# Nanobody variants against an ArsR-type helix-turn-helix protein

The target is an HTH arsR-type domain-containing protein from the Terrabacteria group.

Target sequence: MDAVFRAMADPVRRILLDELASQGGQTLYELCVRLITNHAVGISRQGVSKHLSVLEEAGLIRVEADGRFRRHHLCLEPLTSGVAGWIAGLADGLPPQPPGQNEAEGQEP

Starting nanobody, numbered sequentially along the chain: QLQLVESGGGLVQPGGSLRLSCAASGFTLSDYTNAWVRQPHGKGLEYIATIFLINGIILYSDSVKGRFTISRDNAKNTLYLQMNSLKPEDTAMYYCAKTDEDDEGPYFGLYKGQGTQVTVSS

Folding the sequences together gives this model.
């Protein structure tokens, strides 16, 4: 969860997620062109690549090999199952049941 | 040697049209991604239209989508930009550019010509 919050704390990374939500399967090159074309973000290839690595490490994108190209796809699960679940618990005033919590029923003879 | 030569700029009234041309020499345009970029006076470069090499997909900036059309004539090794419904905010120096997805530089080997001025005013 900490990696997801750190990944979301940068406006360029949020823009990259928006672009991948709009069209998945983009290469680094396509993302760089779209950043400067539609968002006025003129950072270098290396800068965009570092942002994509942060997103991948947080599980917010996945990378598919297509020959010599790497295509990036949005992965919402860390947001929808992790962060959204935590926020819903706070908003409702009732904590969600922790997953995998076991009752100690086998402890008594 | 490698050259990109833009032409077709000029003064035009709002709502008017212009067609820009870019003649390439020393290399084949269709071996690269081709783009039109513009620079309003005192401002940075703005990418406005791109033909991607790999899949031929055409990308337009939101500021020109529906008004501008990029095209290429491979037999003439020439890139075009048809500009319709021109607005004063389209006033800029317009450059033809090429990039190479496999280039290792920070901007993919961006190479642009000298540009052609487009001025849209009453």
């Amino acid at each position: 969860m900490d990696a997801v919050f750190r990944a979301m704390a940068d406006p360029v990374r949020r823009i990259l997620l928006d672009e991948l939500a709009s069209q998945g399967g983009q290469t680094l090159y396509e993302l760089c062109v779209r950043l400067i074309t539609n968002h006025a973000v003129g950072i270098s290839r290396q800068g965009v690549s570092k942002h994509l690595s942060v997103l991948e490490e947080a599980g917010l994108i996945r990378v598919e090999a297509d020959g010599r190209f790497r295509r990036h796809h949005l992965c919402l699960e860390p947001l929808t199952s992790g962060v959204a679940g935590w926020i819903a618990g706070l908003a409702d005033g009732l904590p969600p049941q922790p997953p995998g919590q076991n009752e100690a029923e086998g402890q008594e003879p | 040697q490698l050259q990109l030569v833009e032409s077709g700029g000029g003064l035009v009234q709002p709502g008017g049209s212009l067609r820009l041309s870019c003649a390439a020499s020393g290399f084949t345009l269709s071996d690269y991604t081709n783009a039109w970029v513009r620079q309003p006076h005192g401002k940075g470069l703005e990418y406005i239209a791109t033909i991607f090499l790999i899949n031929g997909i055409i990308l337009y900036s939101d500021s020109v989508k529906g008004r501008f059309t990029i095209s290429r004539d491979n037999a003439k090794n020439t890139l075009y930009l048809q500009m319709n419904s021109l607005k004063p905010e389209d006033t800029a120096m317009y450059y033809c550019a090429k990039t190479d997805e496999d280039d290792e530089g920070p901007y993919f080997g961006l190479y642009k010509g000298q540009g052609t001025q487009v001025t849209v005013s009453s």

None of these binders was made or tested, so every structure and binding effect is a prediction.

## The binder's CDR3 loop and target Y29

Q: What does D103→E + E104→W + P106→N do to the starting design? Binder D103 and P106 form backbone hydrogen bonds with target R45, while binder E104 only grazes target R45 and Q46.

A: The mutant is predicted to be damaging, so the start remains the running best. No reliable pose emerges. Losing a rigid proline may loosen the loop, but its role cannot be separated from the other substitutions.

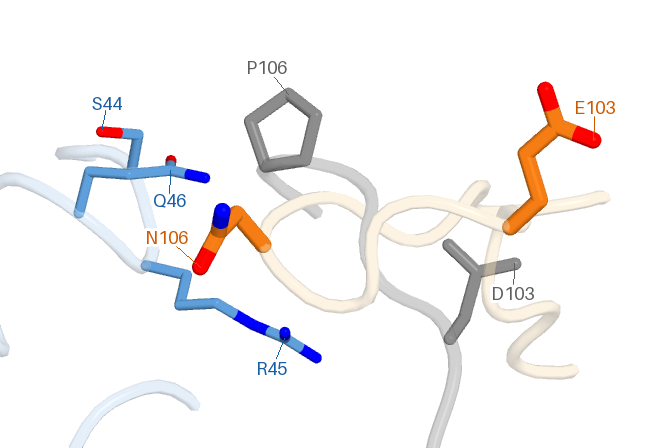
P106→N and D103→E overlaid on the earlier pose, with old side chains gray, new ones orange, and target S44, R45 and Q46 blue. These views use one predicted model apiece and draw its polar contacts as dashes; the text follows the consensus of the predictions, so the two can differ.

Q: How does T33→I + E101→T fare? Binder T33 hydrogen-bonds to target Y29 and rests against it. Binder E101 hydrogen-bonds to target T27 and lies against Y29 and F69.

A: The modelled interaction gets much weaker, and the binder has no dependable placement. Removing a hydroxyl and shortening the glutamate may together spoil the fit around target Y29.

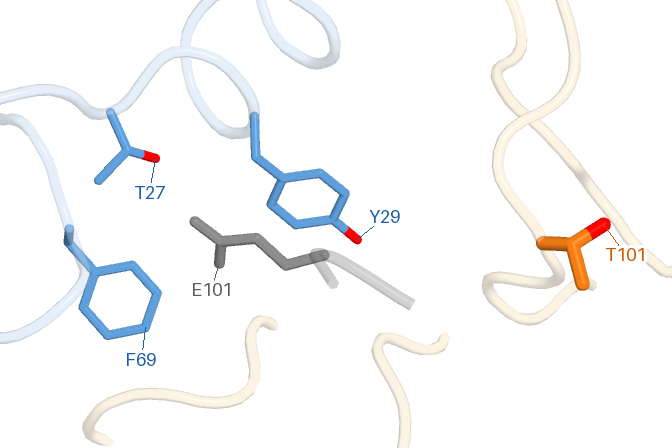
E101→T overlaid on the earlier pose, beside target T27, Y29 and F69.

## CDR2 and CDR3 around target E30 and F69

Q: Binder N55 makes only glancing contact with target E30. What follows from N55→S?

A: The predicted effect is positive, and this becomes the running best. Binder S55 hydrogen-bonds to target E30 through both side-chain and backbone interactions, suggesting that a short hydroxyl group fits well beside the carboxylate. Elsewhere, binder Y60 gains a backbone hydrogen bond with target N38, and binder S61 leaves target T37.

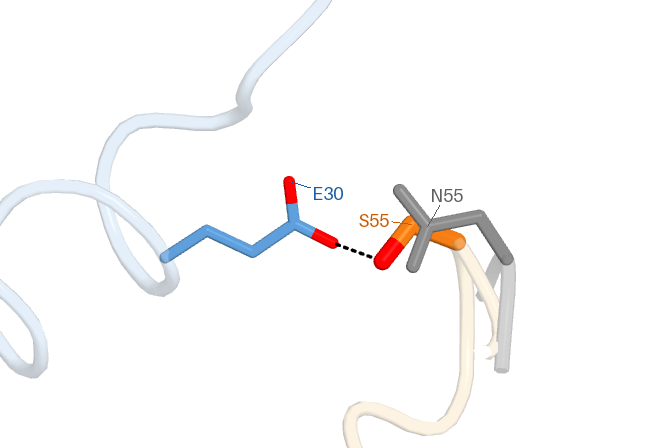
N55→S beside target E30, with the old binder overlaid on the new pose.

Q: What about E101→W? The binder's glutamate hydrogen-bonds to target T27 and contacts Y29 and F69, while lying near the like charge of target E30.

A: This is expected to hurt. Tryptophan still meets both aromatic rings, but the bond to target T27 goes, as does the backbone bond between binder D103 and target R45. These polar contacts seem to outweigh any relief from charge repulsion.

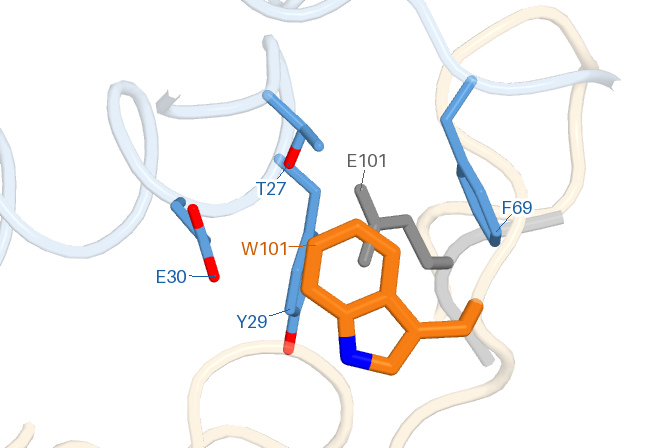
E101→W among target T27, Y29, E30 and F69.

Q: Binder F52 sits against target Y29, E30 and V33, and binder S55 hydrogen-bonds to that same E30. What happens with F52→M + S55→I?

A: The pair is predicted to destabilize the complex severely, leaving no trustworthy pose. A flat ring and a hydroxyl disappear together, and either loss could be responsible.

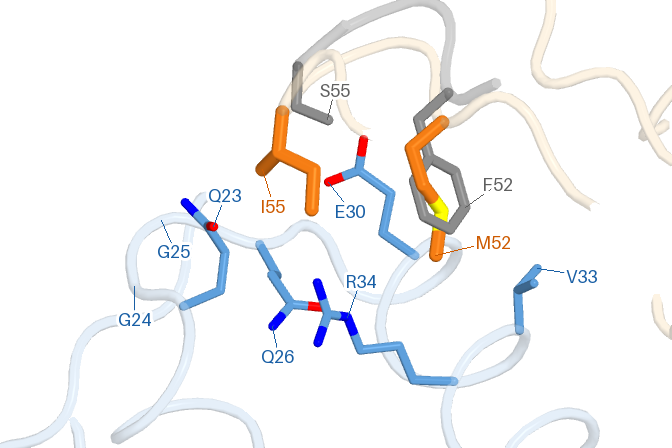
S55→I and F52→M, with target residues including Q23, E30, V33 and R34.

Q: How does I54→S + S55→R + F108→N compare? Binder I54 touches target F69, binder S55 bonds to target E30, and binder F108 lies against target Y29, C32 and R45.

A: The modelled interaction gets stronger, and all three substitutions enter the running best. Binder S54 keeps the contact with target F69 and hydrogen-bonds to R71. Binder R55 leaves target E30 to bond with the backbone of G24 and G25, lying against G25 and the similarly charged R71.

Binder N108 has no persistent contact, but binder P106 now settles against target C32, V33 and I36. Binder E101 loses target F69, and binder D102 loses its salt bridge to target R68. The new hydrogen bonds and proline packing may outweigh these losses, though no single substitution can be credited.

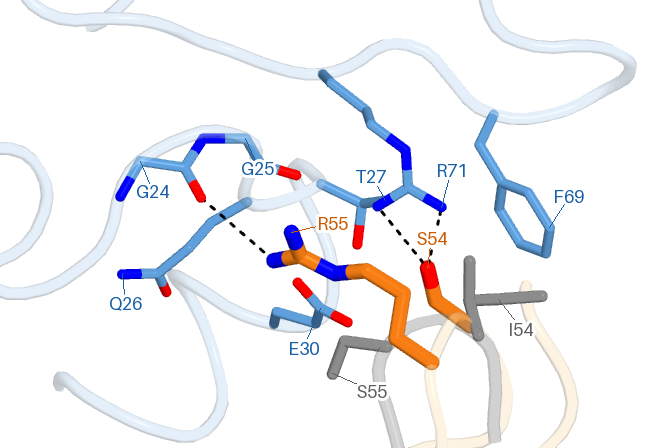
S55→R and I54→S, with target residues including G24, G25, E30, F69 and R71.

## CDR1 and CDR2 along the helix carrying target Y29 and V33

Q: What does F52→R + R55→F do? Binder F52 now contacts target E30 and V33, while binder R55 reaches target G24, G25 and R71.

A: The predicted effect is strongly negative, and the pose is uncertain. Arginine may suit the nonpolar target V33 poorly, and a phenylalanine side chain cannot replace the hydrogen bonds to the target's backbone.

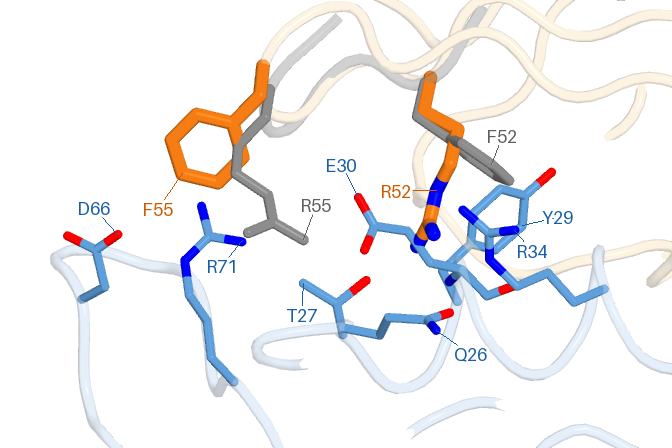
R55→F and F52→R overlaid on the earlier pose, near target residues including Y29, E30, R34 and R71.

Q: Binder T33 rests against target Y29. What is the effect of T33→F?

A: This lone substitution is predicted to be highly damaging. There is no reliable pose to inspect, but a plausible explanation is that the space beside target Y29 cannot hold another ring.

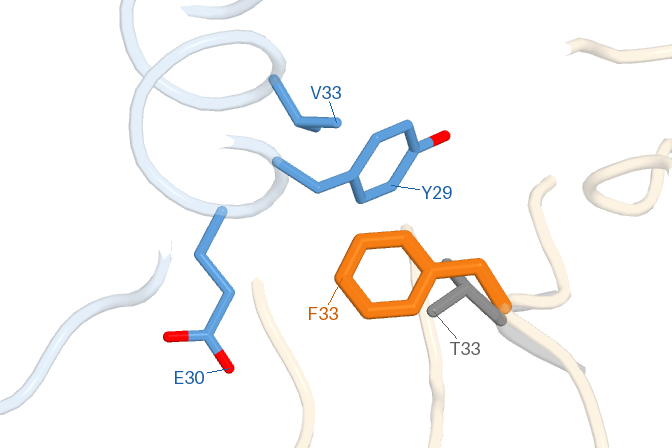
T33→F overlaid on the earlier pose, beside target Y29, E30 and V33.

Q: And F52→D + S54→D + R55→K? Binder F52 touches target E30 and V33, binder S54 meets target F69 and R71, and binder R55 bonds to the target backbone at G24 and G25.

A: The modelled interaction gets far weaker, with no convincing placement. The aspartates might be repelled by target E30, and losing the binder's aromatic ring probably adds to the cost.

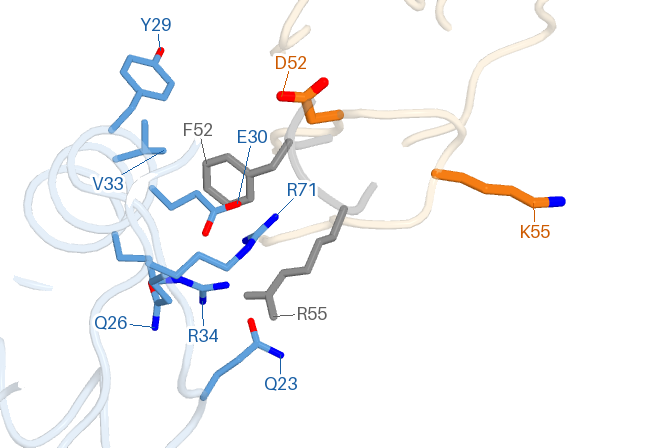
R55→K and F52→D overlaid on the earlier pose, near target residues including Y29, E30, V33 and R71.

Q: What comes of T33→S + R55→S? Binder T33 contacts target Y29. Binder R55 bonds to target G24 and G25, close to the positive charge of target R71.

A: The mutant is predicted to be advantageous and becomes the running best. Binder S33 still touches target Y29, and binder S54 and S55 both hydrogen-bond to target E30. The link from binder S54 to target R71 becomes a backbone hydrogen bond, and binder E101 regains target F69. Engaging the carboxylate while removing a like-charge pairing may explain the gain, although neither substitution is tested alone here.

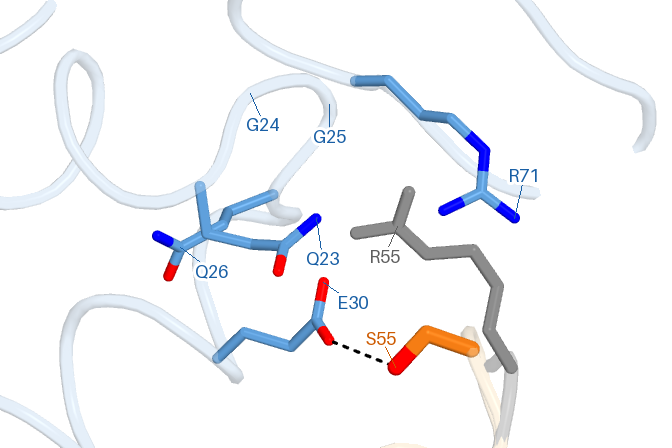
R55→S with target Q23, G24, G25, Q26, E30 and R71.

Q: How does S54→K + L59→M turn out? Binder S54 bonds to target E30 and R71 and touches F69. Binder L59 lies along target V33, R34 and T37.

A: It is expected to hurt badly. Methionine keeps the leucine's partners, but lysine retains only target F69. Binder E101 also loses target T27 and F69, and binder Y107 loses its hydrogen bond to the backbone of target I43. The contacts cast more suspicion on lysine, without clearing methionine.

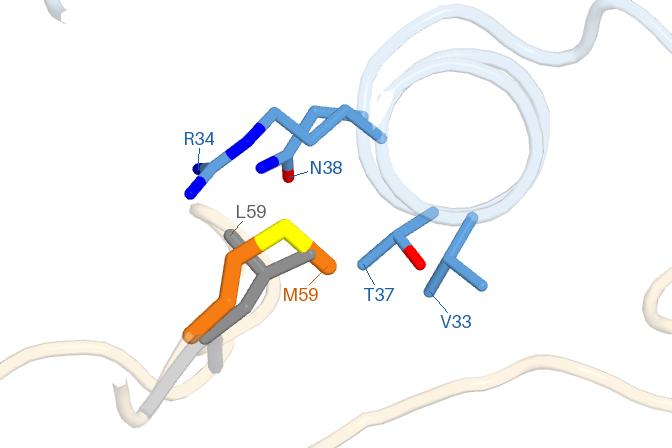
L59→M beside target V33, R34, T37 and N38.

## The base of the binder's loops

Q: Binder T99 both touches and hydrogen-bonds to target Y29, while binder D103 just brushes target R45. What does T99→I + D103→N change?

A: The predicted effect is negative. Binder N103 gains a backbone hydrogen bond with target R45, but binder I99 meets target Y29 without a hydrogen bond. Binder S33 loses that tyrosine, and binder E101 loses target T27 and F69. The threonine hydroxyl may help keep this patch aligned.

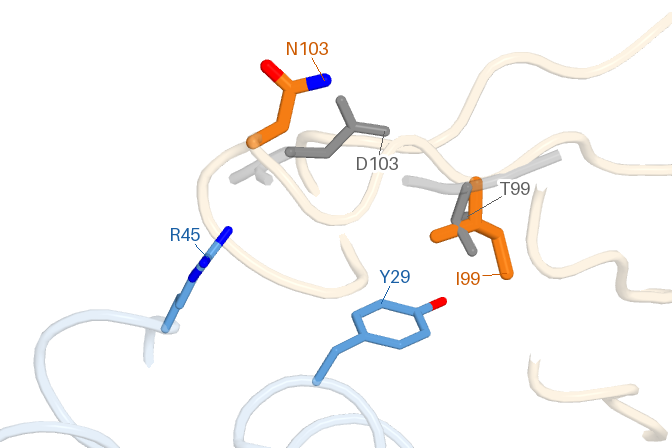
T99→I and D103→N with target Y29 and R45.

Q: What does F52→L do alone? In the running best, the binder's ring spans target Y29, E30 and V33.

A: It is predicted to destabilize the complex greatly. Leucine reaches target Y29 and E30 but misses V33. Binder Y47 and L59 lose target T37, and binder D62 no longer nestles against target N38, although binder P106 gains contact with target R45. Hydrophobicity alone appears insufficient: the ring's size and shape probably seat the target helix.

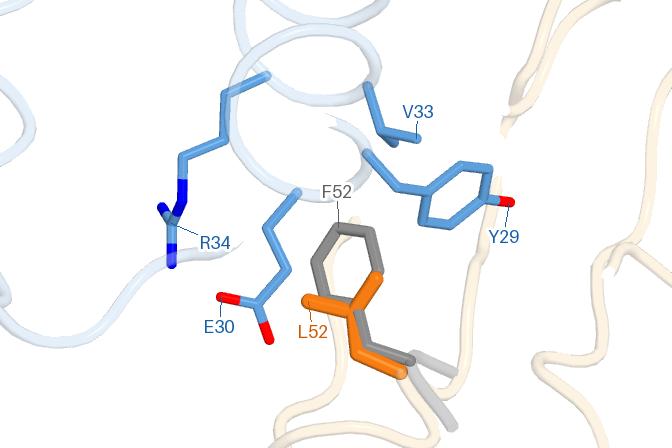
F52→L beside target Y29, E30, V33 and R34.

Q: What about T50→R + T99→V? Binder T50 touches target V33, and binder T99 contacts and hydrogen-bonds to target Y29.

A: The modelled interaction becomes much weaker, and no clear pose remains. Arginine may be too long and polar for the space by target V33, while valine mimics threonine's shape without its hydroxyl.

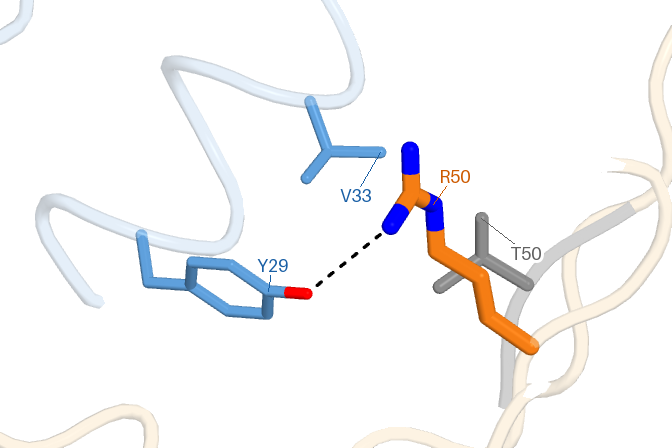
T50→R beside target Y29 and V33.

## The tips of CDR2 and CDR3

Q: What happens with S54→P + P106→D? Binder S54 bonds to target E30 and R71 and touches F69. Binder P106 sits against target Y29, C32, V33 and I36.

A: The combination is predicted to be damaging. Binder P54 touches target F69 and R71 without hydrogen bonds, and binder S55 lets go of target E30. Binder D106 trades the helix contacts for a salt bridge to target R70, while binder D31 and E101 engage target R68. Binder T50 shifts from target V33 to Y29, and binder Y47 loses target T37. The new charge pairs apparently fail to repay the lost packing and hydrogen bonds.

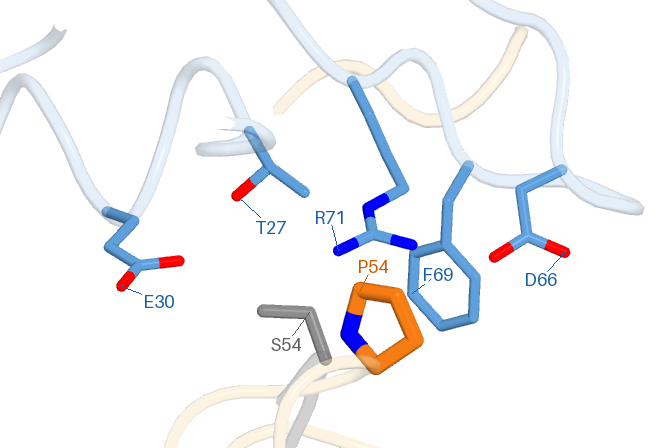
S54→P with target T27, E30, D66, F69 and R71.

Q: How does S55→H + Y107→W fare? Binder S55 bonds to target E30. Binder Y107 hydrogen-bonds to the target backbone at C32 and I43 and rests against I36, I43 and S44.

A: These substitutions are expected to hurt. Histidine keeps a bond to target E30 and leans against it, but tryptophan retains only target I36. Binder S33 loses target Y29, and binder E101 loses target R45 and F69. The tyrosine seems the likelier loss, since tryptophan lacks its hydroxyl and needs more room.

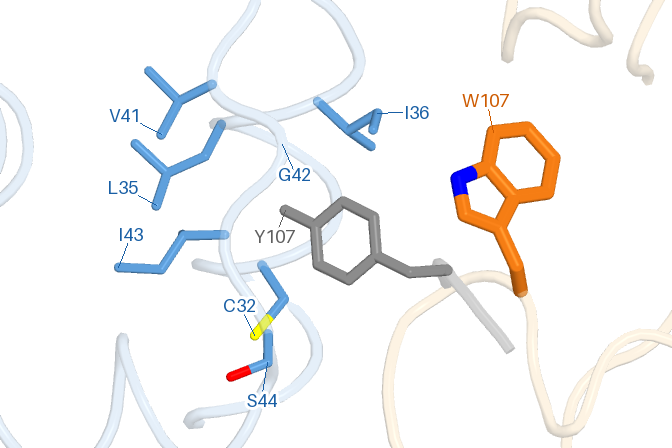
Y107→W with target residues including C32, I36, I43 and S44.

Q: What is the result of S54→T + G105→I? Binder S54 engages target E30, F69 and R71, while binder G105 scarcely reaches target Y29.

A: The predicted effect is sharply negative. Threonine keeps target E30 and F69 but loses the backbone bond to R71. Isoleucine meets target Y29, and binder D102 gains target R68. However, binder E101 leaves target T27 and F69 and approaches the like-charged E30, while binder P106 loses target V33. Replacing glycine may distort CDR3, though threonine could also contribute.

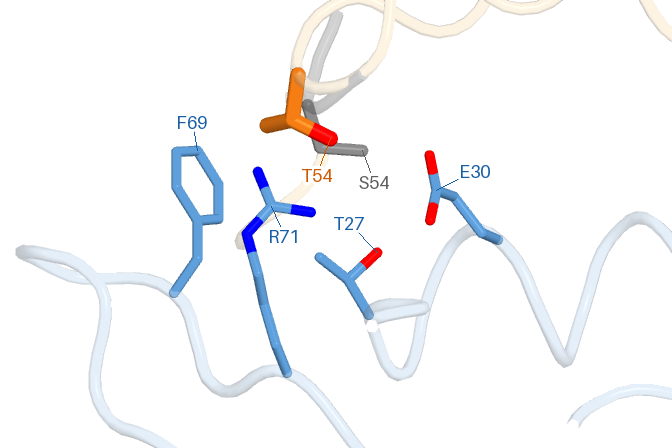
S54→T with target T27, E30, F69 and R71.

## The whole interface

The best design overall carries T33→S + I54→S + N55→S + F108→N. Its modelled interaction is far stronger than that of the start, and its interface is predicted with confidence.

Final sequence: QLQLVESGGGLVQPGGSLRLSCAASGFTLSDYSNAWVRQPHGKGLEYIATIFLSSGIILYSDSVKGRFTISRDNAKNTLYLQMNSLKPEDTAMYYCAKTDEDDEGPYNGLYKGQGTQVTVSS

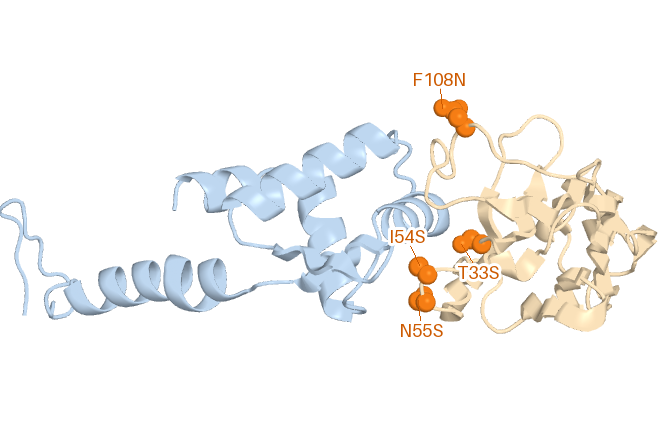
The final complex, with the target pale blue, the binder pale orange and side chains that differ from the start as orange spheres.

The predictions favor a binder that fits closely along the target helix from Y29 to N38. Binder position 52 has the clearest preference, phenylalanine, with even leucine falling far short. Binder Y47, T50, L59 and P106 extend that packing. Beside target Y29, the models favor a small residue at binder position 33 and glutamate at 101, which can hydrogen-bond to target T27.

Small polar side chains suit the surface around target E30 and R71. Serine at binder position 55 beats asparagine on its own, and serines at both 54 and 55 feature in the best combination. Evidence from combined substitutions, which is less certain, also favors keeping binder T99 and Y107 for their hydrogen bonds, and G105 and P106 for loop shape and packing. Binder position 108 can do without an aromatic ring in this setting.

The predictions argue against bulk at binder position 33, tryptophan at 101 and loss of the ring at 52. More tentatively, they disfavor charged side chains at binder positions 50, 54 and 106, even where a new salt bridge forms.